# Side-chain replacements in a nanobody against a Lentzea short chain dehydrogenase

Target, a short chain dehydrogenase from Lentzea: MGRMASVLITSAATLDSLDVLVNHGGAAEETFEGALEGAARVLQAYLPLLERSAAPVVVNVSGPQDSPSAAAVNVVTVQYAKAFPRMRINAAEQNTGAVERMARIGPDGPTGGYFAE

Starting nanobody, numbered sequentially along the chain: QVQLVETGGGLVQPGGSLRLSCTASGFSFSIYAMNWVRQAPGKGLEWLSGIDGFIGRTYYADSVKGRFTISRDNAKNTLYLQMNSLQPDDTAVYFCAKESLLFFDEDNLGGGIDYWGQGTQVTVSS

The predicted pose of the binder on its target:
Amino acid sequence: MGRMASVLITSAATLDSLDVLVNHGGAAEETFEGALEGAARVLQAYLPLLERSAAPVVVNVSGPQDSPSAAAVNVVTVQYAKAFPRMRINAAEQNTGAVERMARIGPDGPTGGYFAE
Amino acid sequence: QVQLVETGGGLVQPGGSLRLSCTASGFSFSIYAMNWVRQAPGKGLEWLSGIDGFIGRTYYADSVKGRFTISRDNAKNTLYLQMNSLQPDDTAVYFCAKESLLFFDEDNLGGGIDYWGQGTQVTVSS
């Protein structure tokens, strides 16, 4: 199946809401601007569904530390976390346990952070 | 290179209307917040209005609230300012300006502008 959006839908029986988004939109991008646009566009597409959740969680997946992807995904993460303080919005490095761990955090968990382990 | 080109200025009588357009190139227009700013003759810059990236929230200075409307067409890379009920003290050069951020910081409206257009003259007089 195609990888149009790396989205995990965990609670939408009828697609009325979305509790967890795992966003790969910036993860494979080789440039800062490509990664910024990719991550932001996927997140924007699912915001209406996330806003209907009682406890929305977003994991923006980045490429390796010190890559343009990680830098861009971190910018998206910080700006959206500030704009949507009710959501948990964090960055996690691709191919680490951080992706699954951050996808499972509760409403009292961190937001606006970067996690690689 | 970032370019912002304003059009739609001109001479209008008091009470009249104009719509300004700003065509953007050289960056991913849809993801950044955008601004309108003006400079009246002999005056400093006055921030007028902003719109967040994407479909974004809109923001207005008190001096234009209710009379001016900011909007964007991301498919055409174009920012708009609809100006109604124009008065002589609206006479100014109007600039389109790119924000460095995706969303406005409500505590620092206009404080993150990184690129400016060349401006378009609006003159309101009999």
């Amino acid at each position: 199946m195609g990888r149009m959006a790396s989205v995990l839908i965990t609670s939408a029986a009828t697609l009325d809401s979305l509790d967890v988004l795992v966003n790969h939109g910036g993860a494979a991008e080789e440039t800062f601007e490509g990664a910024l646009e990719g991550a932001a566009r996927v997140l924007q597409a699912y915001l209406p569904l996330l806003e209907r959740s009682a406890a929305p969680v977003v994991v923006n997946v980045s490429g390796p530390q010190d890559s343009p992807s990680a830098a861009a995904v971190n910018v998206v993460t910080v700006q959206y976390a500030k704009a949507f303080p009710r959501m948990r919005i964090n960055a996690a490095e691709q191919n680490t346990g951080a992706v699954e761990r951050m996808a499972r955090i509760g409403p009292d968990g961190p937001t606006g952070g970067y996690f690689a382990e | 290179q970032v370019q912002l080109v304003e059009t739609g200025g001109g001479l209008v009588q008091p009470g009249g209307s104009l719509r300004l357009s700003c065509t953007a190139s050289g960056f991913s227009f849809s993801i950044y917040a955008m601004n309108w700013v003006r400079q009246a003759p002999g005056k400093g810059l006055e921030w007028l209005s902003g719109i967040d990236g994407f479909i974004g929230r809109t923001y207005y200075a008190d001096s234009v609230k209710g009379r001016f409307t900011i909007s964007r067409d991301n498919a055409k890379n174009t920012l708009y300012l609809q100006m109604n009920s124009l008065q002589p003290d609206d006479t100014a050069v109007y600039f389109c300006a790119k924000e460095s951020l995706l969303f406005f910081d409500e505590d620092n409206l206009g404080g993150g502008i990184d690129y400016w257009g060349q401006g378009t003259q609006v003159t309101v007089s009999s």

All structures and binding outcomes here were computed, and none were measured.

## The CDR3 loop, with changes in CDR1

Leu102Phe: predicted binding improved over the starting nanobody, which could not be placed reliably on the target. In CDR3, Phe102 settled against target Leu36, Val76, Gln79 and Tyr80, with a backbone hydrogen bond to Gln79. The ring probably filled this largely hydrophobic patch better than leucine. This variant became the parent sequence, meaning the best design so far and the basis for further replacements.

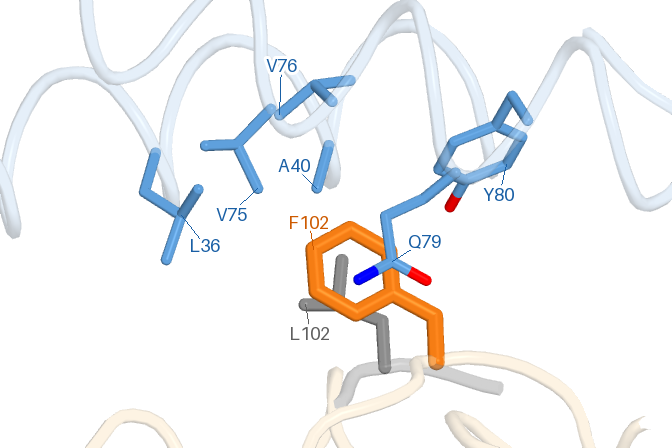
Leu102Phe, with the old side chain gray, the new one orange, and target residues including Leu36, Val76 and Tyr80 blue. The close-ups each come from a single predicted structure, whose polar contacts are dashed; the description keeps to bonds found in a majority of the models.

When Ser28Trp/Phe102Tyr was made, the nanobody was predicted to bind far worse. In the parent sequence, Ser28 of CDR1 hydrogen-bonded to target Glu33 and Glu37, but the variant had no dependable binding arrangement. A bulky indole at this polar site, or a hydroxyl in the hydrophobic patch around position 102, could have been responsible. Neither replacement was kept.

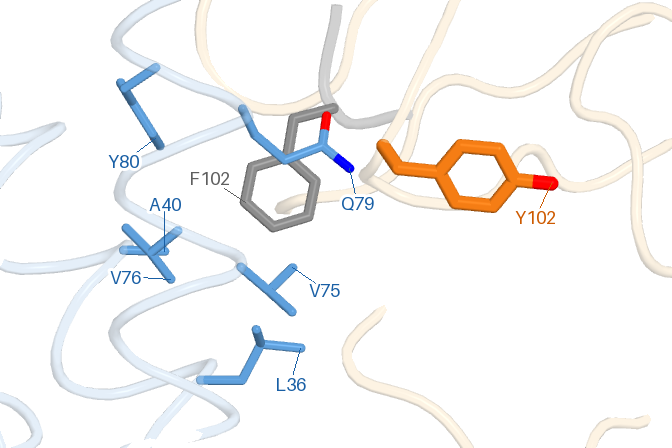
Phe102Tyr, overlaid on the parent pose near target Leu36, Val76 and Tyr80.

Compared with the parent sequence, the variant carrying Phe27Met/Phe103Trp/Asp105Tyr showed a large loss of predicted affinity and was dropped. Binder Phe103 had rested against target Tyr80, Ala83 and Phe84, whereas Asp105 only grazed target Lys82 and Phe27 made no consistent contact. The variant could not be docked with confidence. Tryptophan may have been too large at 103, although the replacements were not tested separately.

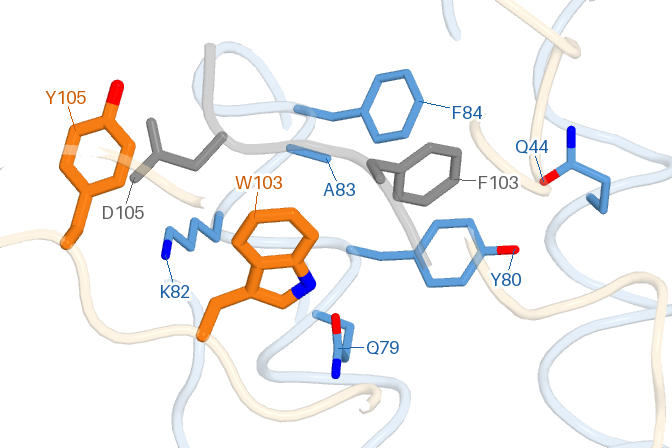
Phe103Trp/Asp105Tyr, overlaid on the parent pose near target Tyr80, Lys82, Ala83 and Phe84.

## CDR1 and CDR2 along the target's Gln44 helix

With Phe54Trp in CDR2, expected affinity decreased, so the parent sequence stayed. Phe54 had lain against target Ala40 and Gln44; the larger tryptophan met Gln44, Leu47 and Pro48, and the nanobody shifted. Binder Ser30 and Tyr32 gained hydrogen bonds to target Gln44 and Glu37 respectively, but Ile31 and Tyr32 left target Leu36. That lost hydrophobic packing may have outweighed the gains.

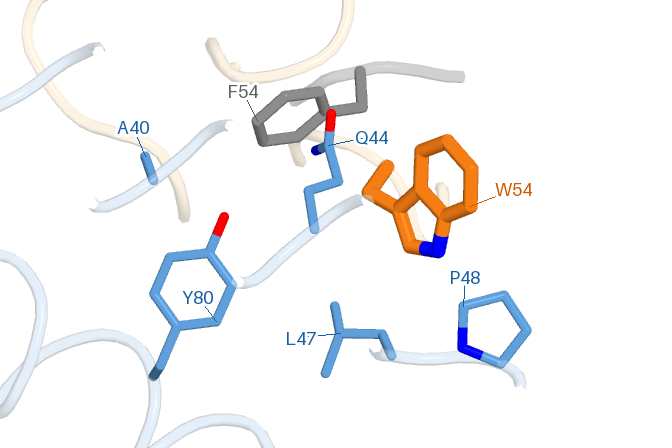
Phe54Trp beside target Ala40, Gln44, Leu47 and Pro48.

Ser28Thr/Ile31Leu/Phe54Trp: modelled binding improved over the parent sequence, and all three were carried forward. The nanobody shifted again. Thr28 hydrogen-bonded to target Glu37 and Arg41, where serine had reached Glu33 and Glu37. Leu31 lay against target Glu37, Ala40 and Gln44 instead of isoleucine's Leu36 and Ala40. Trp54 reached target Phe84 as well as Gln44, Leu47 and Pro48, and the hydrogen bonds from binder Ser30 and Tyr32 reappeared.

Since Phe54Trp alone had been unfavorable, one or both CDR1 replacements made the difference, perhaps by fitting the shifted arrangement. A replacement that fails alone can therefore still belong in a better combination.

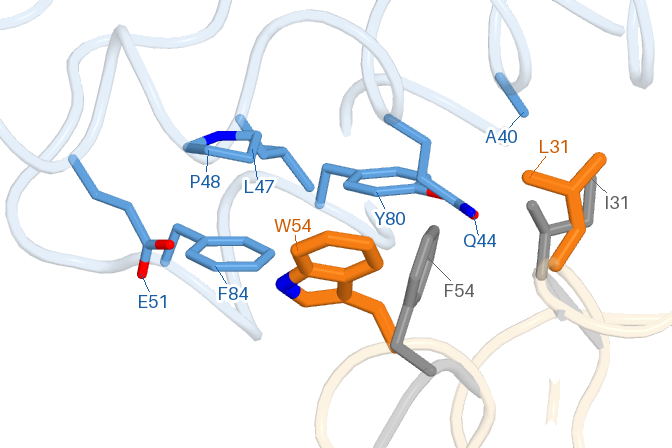
Ile31Leu/Phe54Trp near target Ala40, Gln44, Leu47 and Phe84, with the earlier binder overlaid on the new pose.

Once Tyr32Ala was made in CDR1, the nanobody was predicted to bind far worse. Tyr32 had both leaned on target Glu37 and hydrogen-bonded to it. Alanine has neither the reach nor the hydroxyl, which plausibly explains why no reliable complex emerged. Tyrosine was retained.

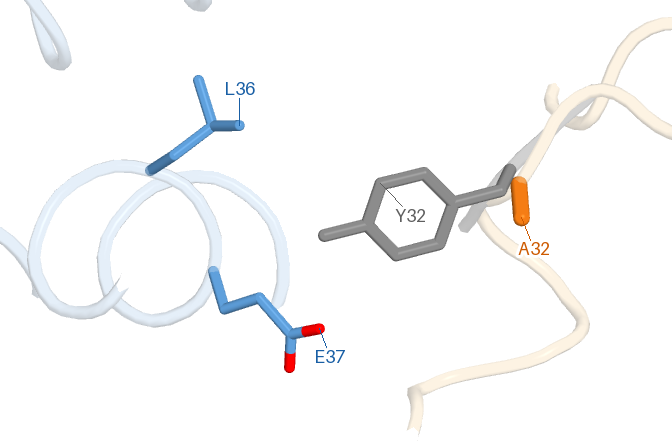
Tyr32Ala, overlaid on the parent pose beside target Leu36 and Glu37.

## CDR2 and CDR3, in and around the contact surface

Relative to the parent sequence, the variant carrying Trp54Phe/Ser100Leu/Phe102Leu showed a large loss of computed affinity and was set aside. It shrank binder Trp54, which had reached target Leu47 and Phe84, and Phe102, which had covered target Leu36, Ala40 and Tyr80. It also enlarged Ser100, which had only brushed target Leu36. Its placement became uncertain, possibly because of the reduced aromatic surface.

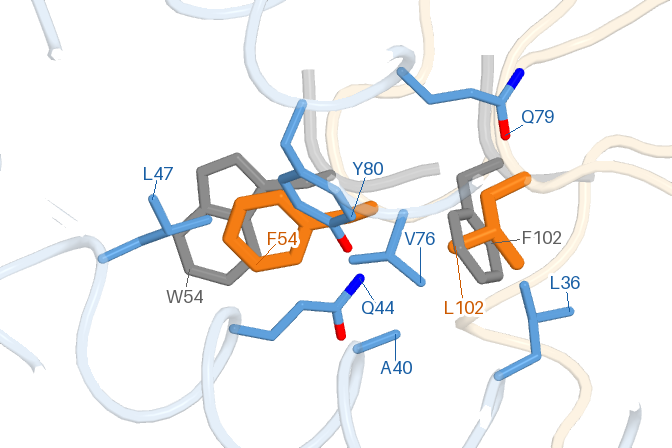
Trp54Phe/Phe102Leu near target Leu36, Gln44, Leu47 and Tyr80.

With Glu99Asp/Asn108Asp in CDR3, expected affinity increased, and both joined the parent sequence. Neither position touched the target consistently, before or after. Elsewhere, binder Ser30 gained a backbone hydrogen bond to target Gln44, and Leu31 and Phe102 gained packing against target Arg41 and Gln79 respectively, while other contacts with Gln79 and Ala83 disappeared. An indirect effect on loop shape was possible, but the contacts did not establish a cause.

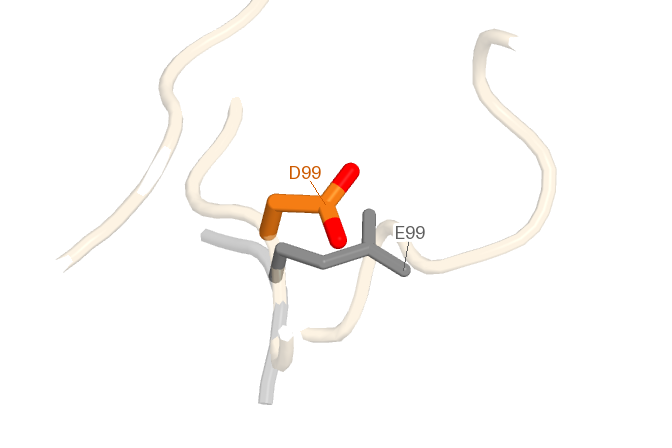
Glu99Asp, with no target residue close enough to be drawn.

Asp52Glu/Ile55Gly: predicted binding improved over the parent sequence, and both were kept. These CDR2 positions made no lasting target contact in either form. The interface even lost the side-chain hydrogen bond from binder Ser30 to target Gln44, along with packing of Trp54 on target Pro48 and of Phe103 on target Gln79. Glycine may have eased the backbone beside Trp54, but the contacts left the gain unexplained.

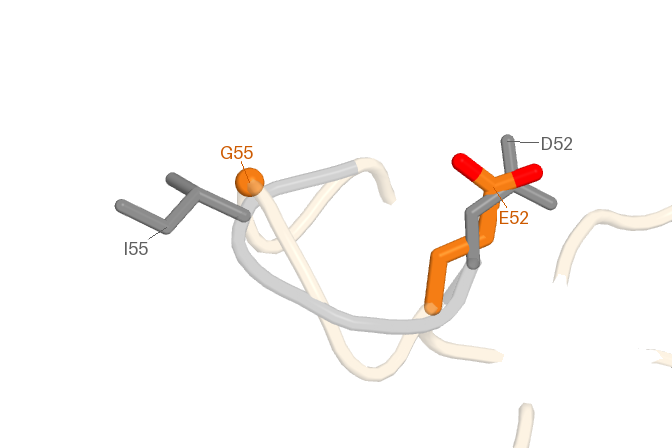
Asp52Glu/Ile55Gly, with no target residue within drawing distance.

When Phe102Leu was made alone, the nanobody was predicted to bind far worse, so phenylalanine stayed. Leucine preserved contact with target Leu36, Gln79 and Tyr80, and the backbone hydrogen bond, but no longer reached Ala40 or Val76. New contacts between binder Phe103 and target Gln79 did not compensate. Hydrophobic character alone was apparently insufficient, and the patch seemed to need the breadth of a ring.

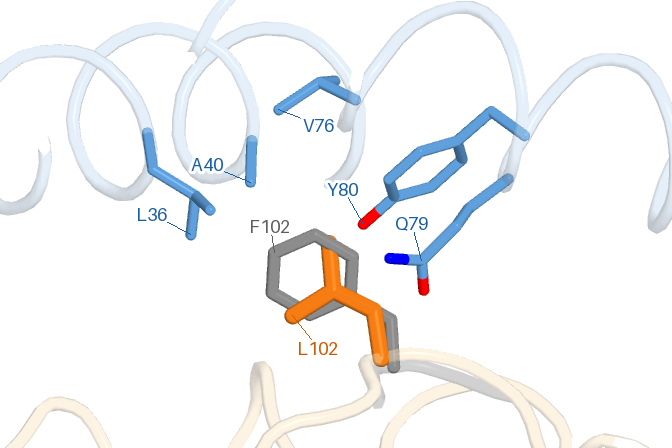
Phe102Leu among target Leu36, Ala40, Val76, Gln79 and Tyr80.

## The target surface from Glu37 to Glu51

Compared with the parent sequence, the variant carrying Leu31Lys/Trp54Asn showed a steep loss of predicted affinity and was discarded. Binder Leu31 had covered target Glu37, Ala40 and Gln44, while Trp54 spanned target Gln44, Leu47, Glu51 and Phe84. With polar residues at both positions, no trustworthy complex remained. Lost hydrophobic packing was a likely cause, whatever attraction lysine might have had for Glu37.

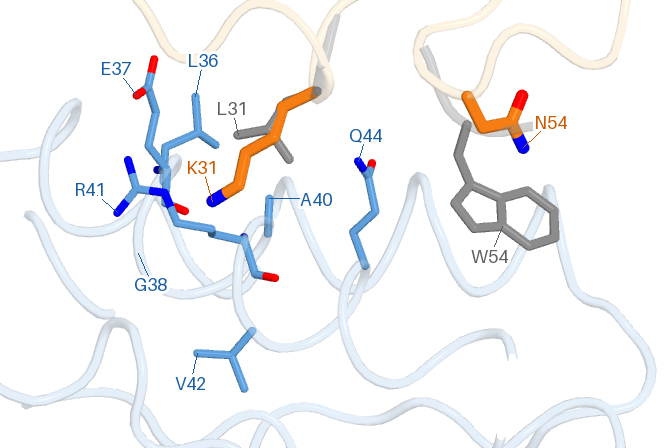
Leu31Lys/Trp54Asn, overlaid on the parent pose near target Glu37, Ala40, Arg41 and Gln44.

With Tyr32Pro/Trp54Phe/Phe103His, expected affinity fell sharply, and the parent sequence stood. Proline removed the hydroxyl that bonded to target Glu37, phenylalanine offered less surface toward target Leu47 and Glu51, and histidine brought polarity to the position facing target Tyr80, Ala83 and Phe84. The nanobody lost its well-defined placement, but with every loop altered, no single replacement could be blamed.

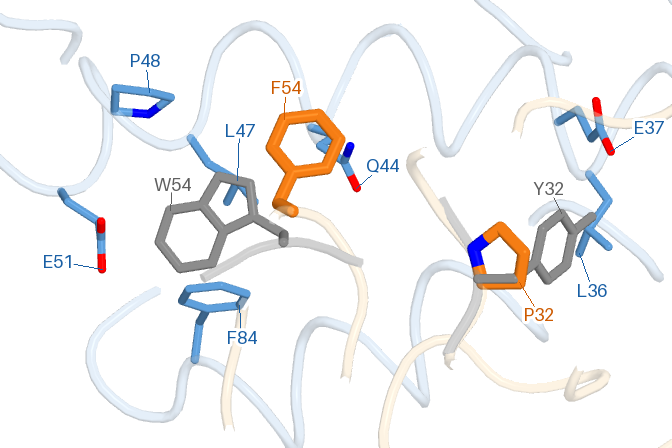
Tyr32Pro/Trp54Phe, overlaid on the parent pose near target Glu37, Gln44, Leu47 and Phe84.

Trp54Lys: modelled binding deteriorated greatly versus the parent sequence, and tryptophan was retained. Lysine merely skimmed target Gln44 and Leu47, gave up the indole's contacts with Glu51 and Phe84, and formed no salt bridge to Glu51. The nanobody shifted, and its Phe102 lost target Val76. This site seemed to reward a broad, flat side chain more than a complementary charge.

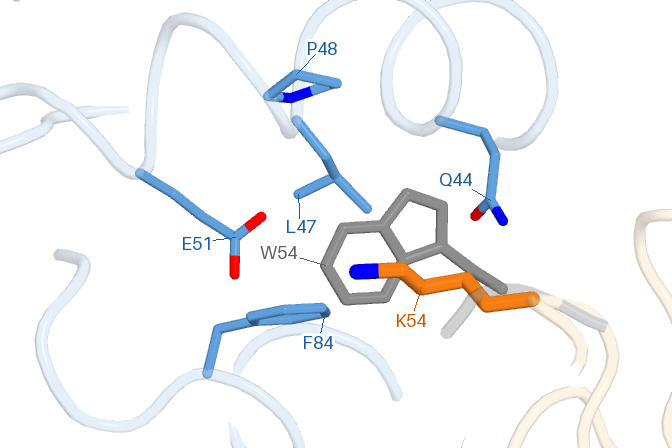
Trp54Lys beside target Gln44, Leu47, Glu51 and Phe84.

## CDR1 at target Glu37 and Arg41

When Thr28Asn/Leu31Gln/Phe102Asn was made, the nanobody was predicted to bind far worse. Amides replaced the threonine that bonded to target Glu37 and Arg41, the leucine over target Ala40, and the CDR3 ring against target Leu36, Val76 and Tyr80. The variant had no credible docked position and was dropped. Given the Phe102Leu result, losing the ring might have sufficed.

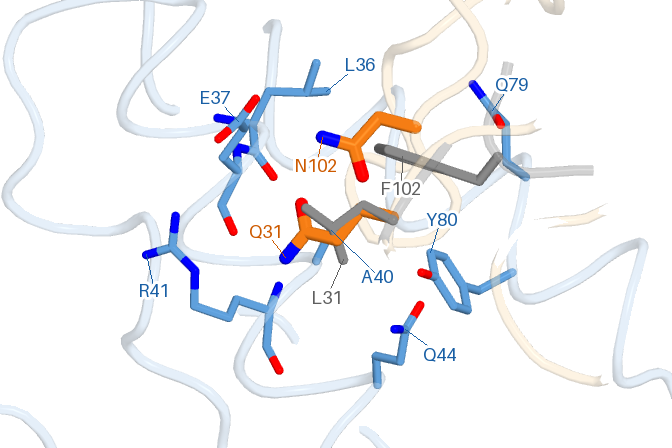
Leu31Gln/Phe102Asn, overlaid on the parent pose near target Leu36, Glu37, Ala40 and Tyr80.

Against the parent sequence, the variant carrying Phe27Tyr/Ser30Met showed a large loss of computed affinity and was not kept. Position 27 lost its faint contact with target Glu37. Ser30 had made a backbone hydrogen bond to target Gln44, whereas Met30 leaned on target Arg41. Binder Thr28 lost its side-chain hydrogen bonds to Glu37 and Arg41, and Leu31 left Gln44. New packing elsewhere apparently could not make up for this disturbed polar network.

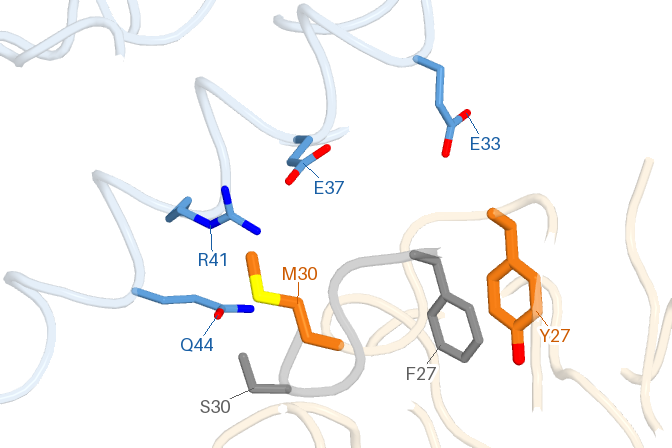
Phe27Tyr/Ser30Met near target Glu33, Glu37, Arg41 and Gln44.

With Phe27His/Thr28His, expected affinity decreased, leaving the parent sequence unchanged. His27, like phenylalanine, only grazed target Glu37. His28 rested against target Glu37 and Arg41 and still hydrogen-bonded to Glu37, but lacked threonine's backbone bond to Glu37 and its bond to Arg41. Although binder Ser30 gained a hydrogen bond to target Gln44, the small hydroxyl-bearing residue at 28 probably suited this charged pair better.

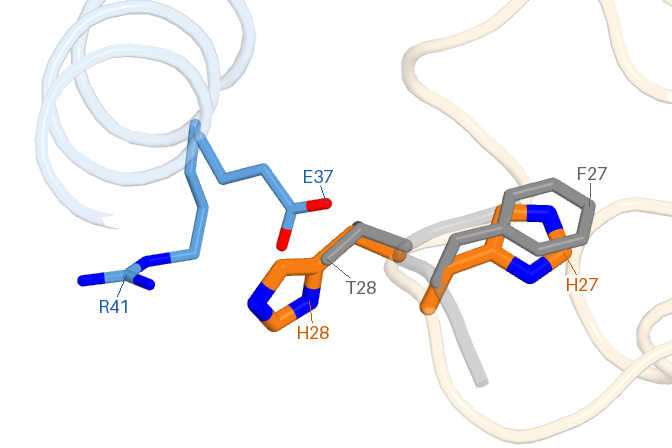
Phe27His/Thr28His beside target Glu37 and Arg41.

## The whole interface

The best design carried Ser28Thr/Ile31Leu/Asp52Glu/Phe54Trp/Ile55Gly/Glu99Asp/Leu102Phe/Asn108Asp. It was predicted to bind far better than the starting nanobody, with moderate confidence in the modelled interface.

Final sequence: QVQLVETGGGLVQPGGSLRLSCTASGFTFSLYAMNWVRQAPGKGLEWLSGIEGWGGRTYYADSVKGRFTISRDNAKNTLYLQMNSLQPDDTAVYFCAKDSLFFFDEDDLGGGIDYWGQGTQVTVSS

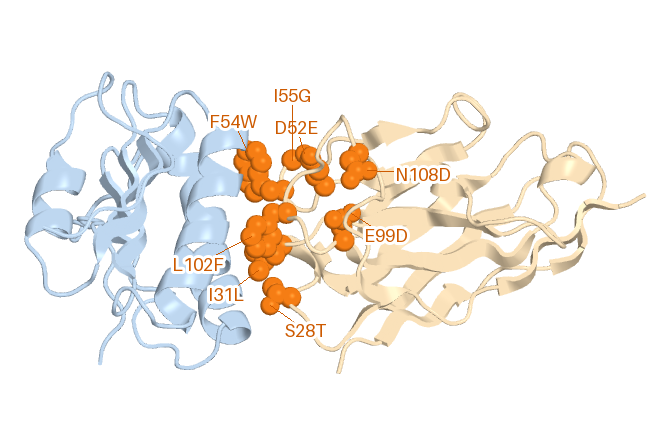
The final complex, with the target pale blue, the binder pale orange, and side chains that differ from the start as orange spheres.

The predictions favored aromatic packing across the target's helices. Binder Phe102 covered target Leu36, Ala40, Val76, Gln79 and Tyr80, with Phe103 alongside on target Tyr80, Ala83 and Phe84. Trp54 spanned target Gln44, Leu47, Glu51 and Phe84, but was favored only in the company of Thr28 and Leu31.

In CDR1, they favored leucine at 31 over target Ala40, surrounded by hydrogen bonds: Thr28 to target Glu37 and Arg41, Ser30 through the backbone to target Gln44, and Tyr32 to Glu37. The paired replacements at 52 and 55, and at 99 and 108, helped without steady target contact.

The clearest choices to avoid, each tested alone, were leucine at 102, lysine at 54 and alanine at 32. Evidence from combinations also argued, less certainly, against polar residues at 31 or 102, bulky ones at 28 or 30, and tryptophan or histidine at 103.